# A helical minibinder for a Negativicutes four helix bundle protein

The binder covers a mostly helical surface of its target, a four helix bundle protein from Negativicutes. Leucine, methionine, valine and alanine make much of this surface nonpolar, with polar and charged residues alongside.

Target sequence: MSRAATSVASNIAEGQSRGSAKDFIRFLYISNGSVAEIQTQLIICVEYGYLMQEDIDVAMDLAIQTAKMLNSLIKTIKIRNGMK

Starting binder, 65 residues with two helices: PSEAERRERRRRARAEGRRFARENAALKRELFESDDDDTSDETLQAATNLVLSFVKMLKVYLDVL

Co-folded model of the target and the binder:
Amino acid sequence: MSRAATSVASNIAEGQSRGSAKDFIRFLYISNGSVAEIQTQLIICVEYGYLMQEDIDVAMDLAIQTAKMLNSLIKTIKIRNGMK
Amino acid sequence: PSEAERRERRRRARAEGRRFARENAALKRELFESDDDDTSDETLQAATNLVLSFVKMLKVYLDVL
């Protein structure tokens, strides 16, 4: 799970360094996939009994908010660049 | 670390995560939930920085699980 969070930050940084809006959007989509992986892994850990639901509730909320913010960021960049 | 230490680390991380969410709720609303078309470099960078701060808090939390 922690590797996936590192991937989110790494892909955001990589996208910013490219200087292309199209590339930034691509890396933001990749980052969003890593956030979805985190959400799934948290759910599986509770289902397998490795964690209790209370152990993941706050992390789950943060992940959901991050995913929503990534989607909004993608939308904003598309608007800024006249993209559909 | 002992089981008690792991539970305490998780409890502390939960409290920190809740506080983080509270402290950043207004900025998140302004940057991501406002219905405006501000696409300035400054606004875009602030939004990106906030996403990165959420990821950082998420990573801190995941590391104690």

Every structure and binding outcome here is computed, and none comes from measurement. Each step mutates the working design, the best so far, and is compared with it.

## Step 1: L62I

Binder Leu62, late in helix 2, lies against target Met1, Ser2 and Ile38. Isoleucine leaves predicted affinity about level and is not kept. It touches the same residues, probably an adequate nonpolar substitute, although binder Arg14 loses a salt bridge and Lys59 a hydrogen bond.

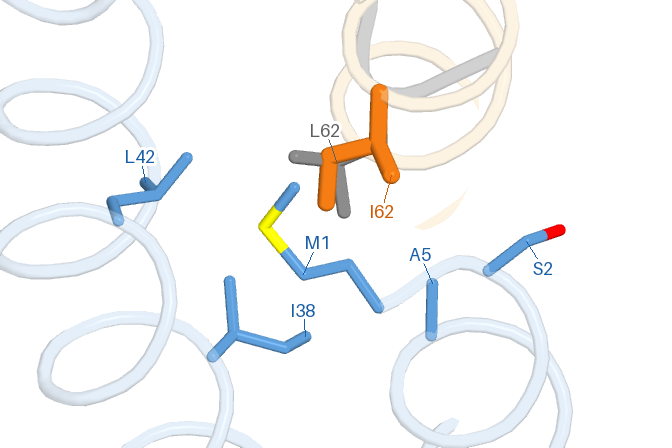
L62I, old side chain gray and new orange, with target Met1, Ser2, Ala5, Ile38 and Leu42 in blue. These views use one predicted model apiece and draw its polar contacts as dashes; a bond that most other predictions lack is treated as absent in the text.

## Step 2: F32E

In helix 1, binder Phe32 covers target Met69 and Ser72. Glutamate comes out far behind in the prediction. It finds no stable partner, and binder Arg14, Arg18 and Phe20 also lose contacts. A charge likely makes poor cover for methionine.

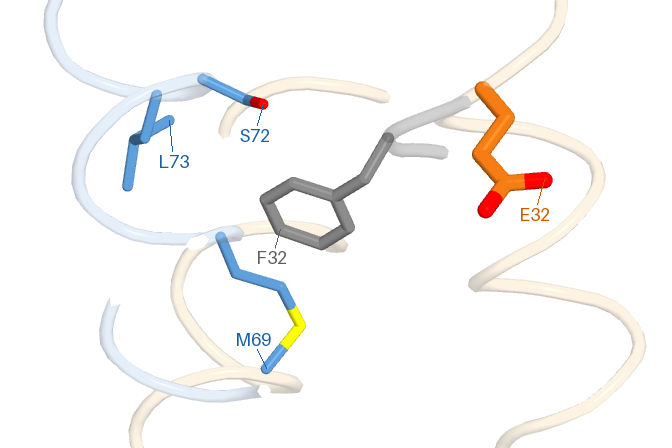
F32E with target Met69, Ser72 and Leu73.

## Step 3: R18P

Binder Arg18, midway along helix 1, rests against target Val58. Proline is expected to hurt binding. It only grazes the valine and, lacking a backbone amide hydrogen, probably disturbs the helix.

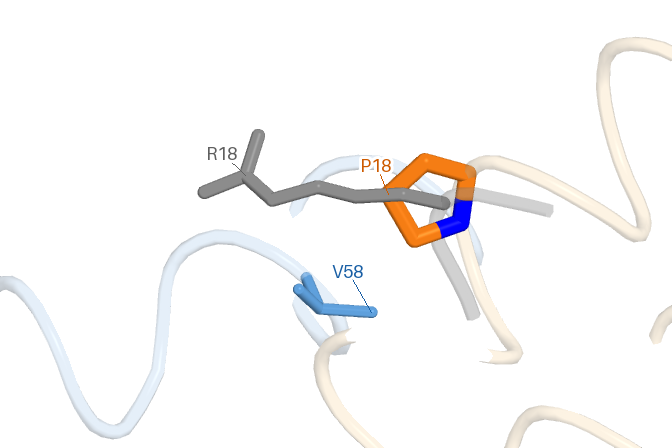
R18P beside target Val58.

## Step 4: A21M

Binder Ala21, in helix 1, has no consistent target contact. With methionine, predicted affinity is higher, and A21M enters the working design. The longer side chain reaches target Asp61 and Leu62, and binder Leu58 now meets that leucine too. Methionine plausibly fills space that alanine leaves empty.

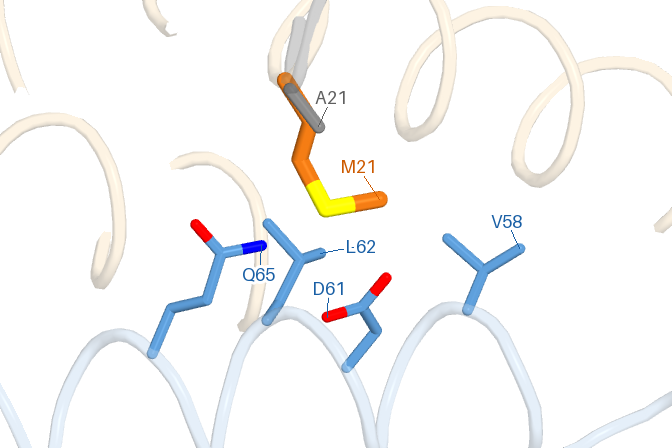
A21M among target Val58, Asp61, Leu62 and Gln65.

## Step 5: L58K

From helix 2, binder Leu58 nestles against target Ala59, Leu62 and Ala63. Predicted affinity is far lower with lysine. The binder can no longer be placed reliably, likely because this nonpolar patch offers nothing to offset a buried charge.

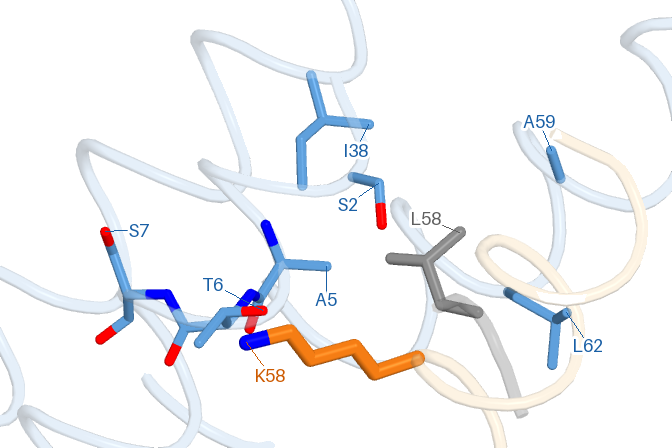
L58K overlaid on the working design's pose, with target residues including Ala5, Ile38, Ala59 and Leu62.

## Step 6: D41T

Early in helix 2, binder Asp41 forms a salt bridge with target Arg80. Threonine makes little difference to the prediction, so aspartate stays. A hydrogen bond to the same arginine appears to compensate for the lost charge pair.

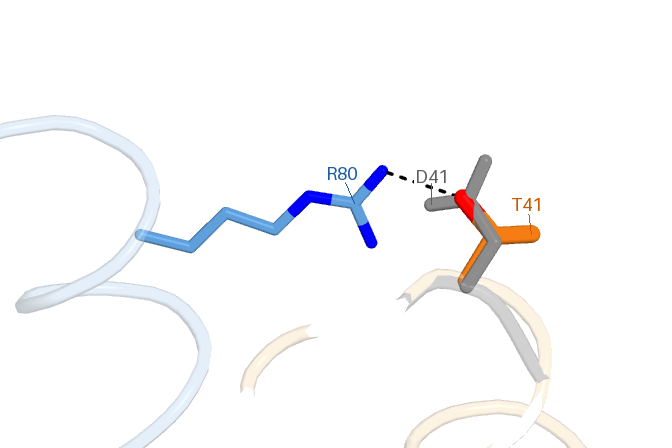
D41T beside target Arg80.

## Step 7: L52M

Binder Leu52, in helix 2, touches target Ala9 and Ile12. Methionine comes out about even in the prediction and is set aside. It retains both partners, suggesting that either nonpolar shape fits.

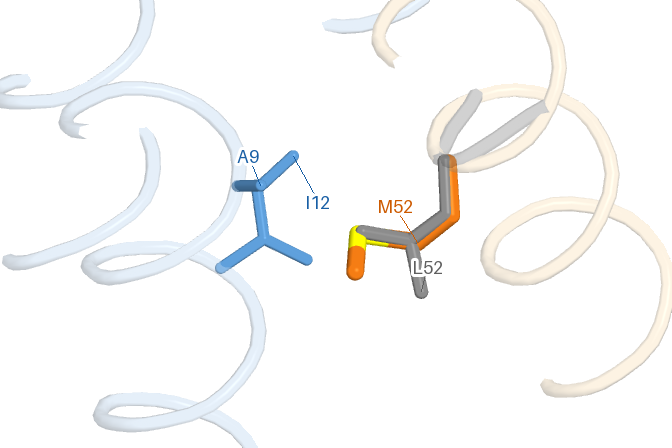
L52M with target Ala9 and Ile12.

## Step 8: T39D

Thr39, in the binder's connecting loop, contacts target Thr76 and Arg80, with a backbone hydrogen bond to the latter. Predicted affinity hardly moves with aspartate, and threonine remains. Aspartate loses target Thr76 but preserves the arginine contacts, which may matter more.

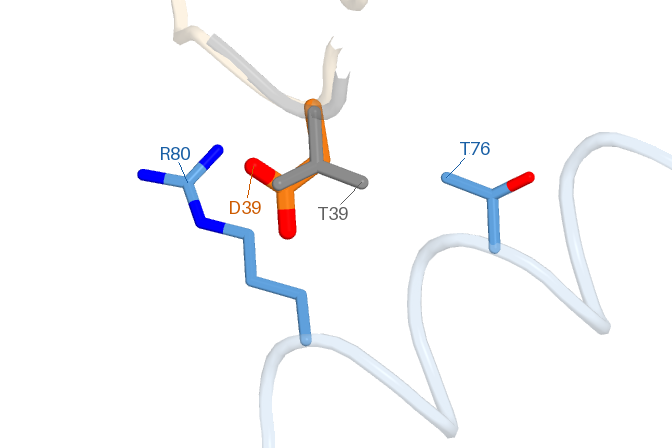
T39D near target Thr76 and Arg80.

## Step 9: R10P

Binder Arg10, in helix 1, makes a salt bridge with target Asp55. The proline variant falls behind in the prediction. No lasting contact replaces the bridge, and lost charge pairing and helix strain could both contribute.

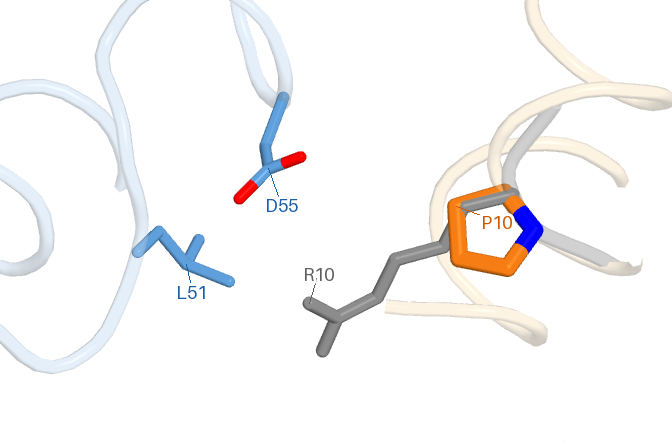
R10P with target Leu51 and Asp55.

## Step 10: Q45S

In helix 2, binder Gln45 hydrogen-bonds to target Gln16. Serine is expected neither to help nor to hurt, and is not adopted. It scarcely reaches the target glutamine, so that bond probably contributes little.

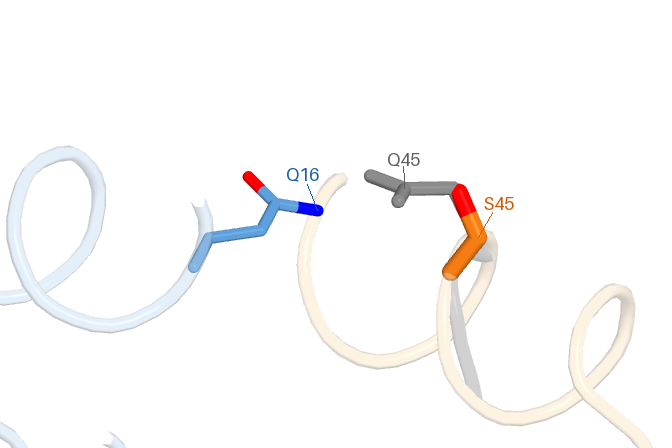
Q45S beside target Gln16.

## Step 11: D63S

Binder Asp63, near the end of helix 2, hydrogen-bonds to target Ser2. The prediction is about the same with serine, so the working design stands. Binder positions 59, 62 and 63 all lose contacts with target Ser2, suggesting that these are dispensable.

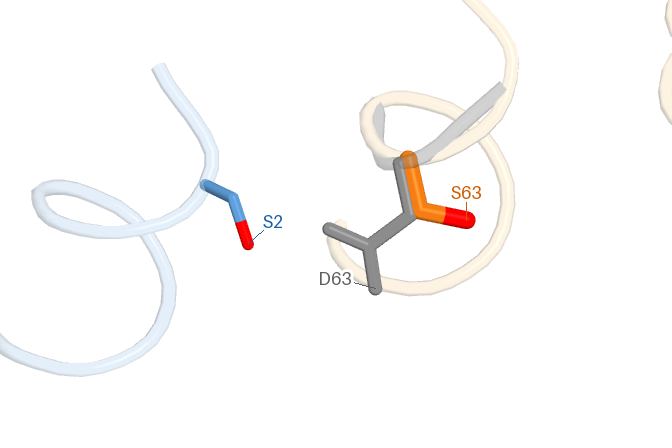
D63S near target Ser2.

## Step 12: S40Y

Ser40, in the binder's loop, just brushes target Arg80. Tyrosine lowers predicted affinity, even though its ring settles against target Thr76 and Arg80. The contacts do not explain this, but the loop may accommodate bulk poorly at this position.

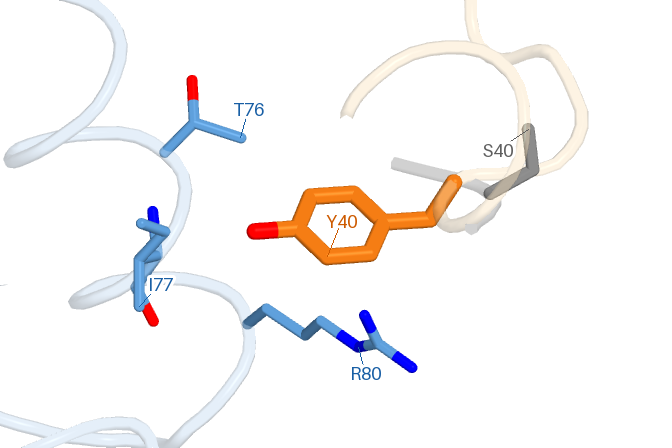
S40Y with target Thr76, Ile77 and Arg80.

## Step 13: V51I

Binder Val51, central in helix 2, meets target Met69 and Leu70. Isoleucine comes out ahead in the prediction and joins A21M in the working design. It keeps both partners and adds target Leu73, so its extra carbon likely fills this nonpolar patch more completely. Binder Leu50 also gains contact with target Met69.

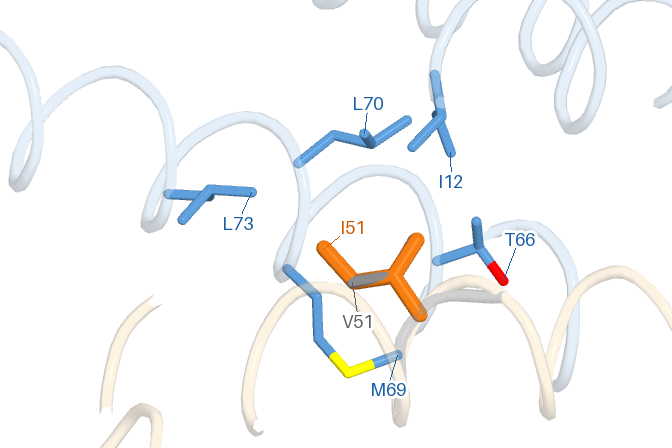
V51I among target Ile12, Thr66, Met69, Leu70 and Leu73.

## Step 14: T39D

With Ile51 now in the binder, its loop residue Thr39 still contacts target Thr76 and Arg80. Aspartate again leaves predicted affinity essentially unchanged and is not retained. The arginine contacts survive as before, including the backbone hydrogen bond, which seems indifferent to this swap.

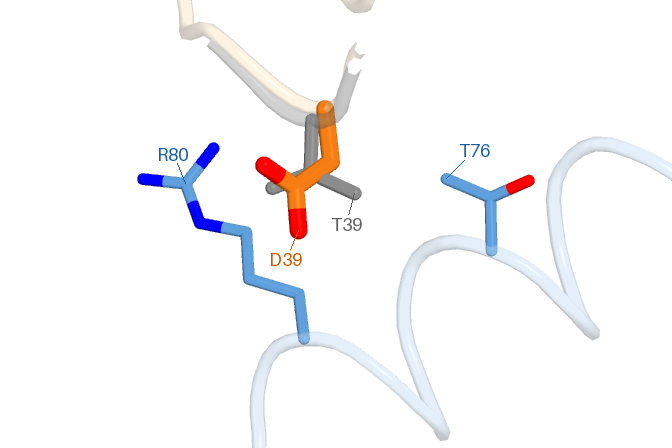
T39D in the Ile51 binder, with target Thr76 and Arg80.

## Step 15: L65H

The binder's terminal Leu65 leans on target Leu51 and Asp55. Histidine is expected to hurt binding severely. It keeps the aspartate contact but loses the leucine, suggesting that a polar ring cannot supply the nonpolar cover needed here.

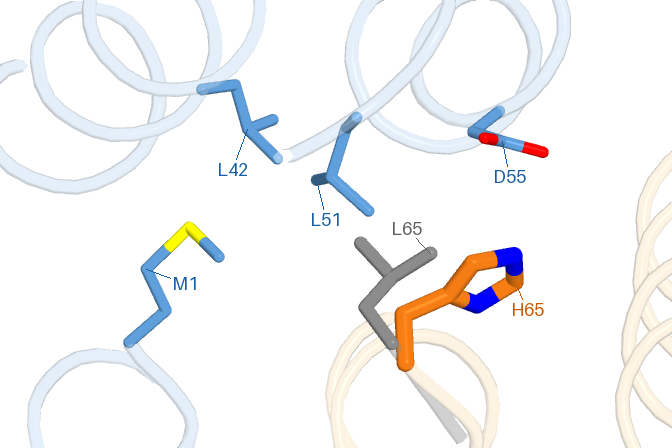
L65H with target Met1, Leu42, Leu51 and Asp55.

## Step 16: Y61N

Binder Tyr61, in helix 2, lies across target Asp55, Val58 and Ala59 and hydrogen-bonds to the aspartate's backbone. Asparagine raises predicted affinity and is carried forward. It contacts target Ala59 and Leu62, while binder Arg14 gains a hydrogen bond to the backbone of target Glu54. Removing the bulky ring may let neighboring groups settle more favorably.

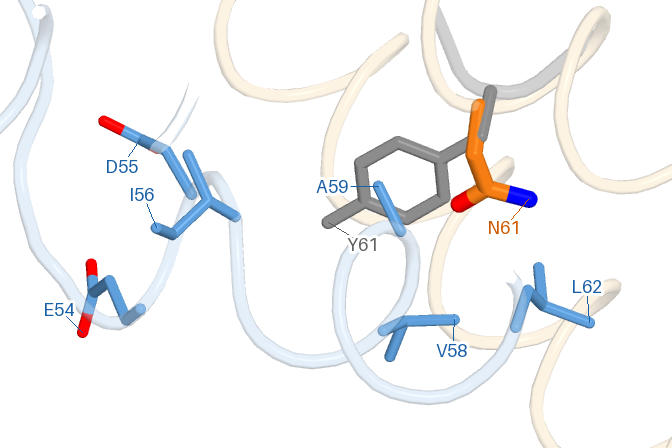
Y61N among target Glu54, Asp55, Ile56, Val58, Ala59 and Leu62.

## Step 17: F20Y

Binder Phe20, in helix 1, touches target Leu62. Tyrosine roughly ties in the prediction, so phenylalanine stays. The contact becomes marginal, perhaps at little cost because other binder residues surround that leucine.

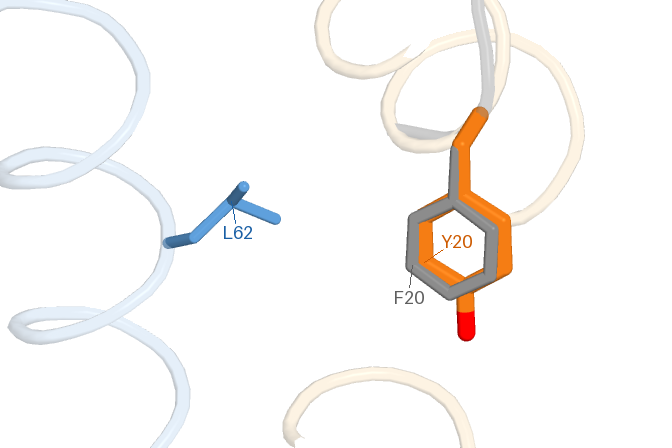
F20Y beside target Leu62.

## Step 18: T39Y

In the loop, binder Thr39 sits against target Thr76 and Arg80. Predicted affinity is similar with tyrosine, and the working design is unchanged. The variant keeps both partners and the backbone hydrogen bond, and adds target Ile79, apparently to little benefit.

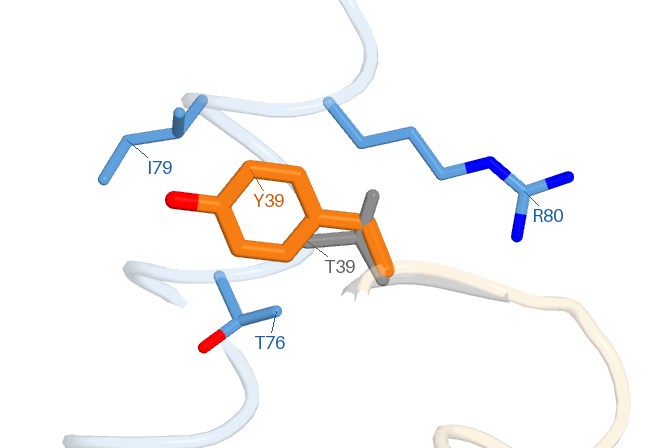
T39Y with target Thr76, Ile79 and Arg80.

## The design with A21M, V51I and Y61N

The best design overall carries these three mutations. It comes out far ahead of the start in the prediction, and its interface is modelled with confidence.

Final sequence: PSEAERRERRRRARAEGRRFMRENAALKRELFESDDDDTSDETLQAATNLILSFVKMLKVNLDVL

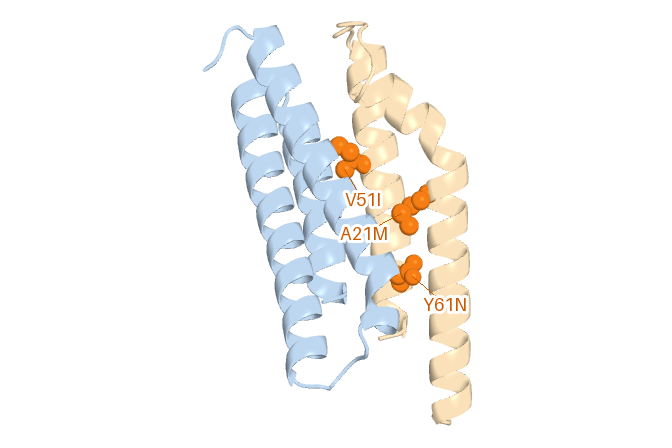
The final complex, target pale blue and binder pale orange, with the A21M, V51I and Y61N side chains as orange spheres.

## What this target wants from a binder

The predictions favor nonpolar cover along the target stretch from Ala59 to Leu73. Binder Leu58 and Phe32 appear central, and a charged replacement at either is very costly. Methionine at binder position 21 and isoleucine at 51 extend that cover, while binder Leu65 is strongly preferred over histidine against target Leu51.

Around target Asp55 and Val58, the predictions favor arginine over proline at binder positions 10 and 18, and compact asparagine over tyrosine at 61. Polar contacts to target Ser2 and Gln16 look optional, and binder positions 20, 39, 41, 52 and 62 tolerate the alternatives tried.

The changes to avoid, by these predictions, are charges against the nonpolar patches, prolines within helix 1 and a bulky ring at binder position 40, where more contact comes with lower predicted affinity.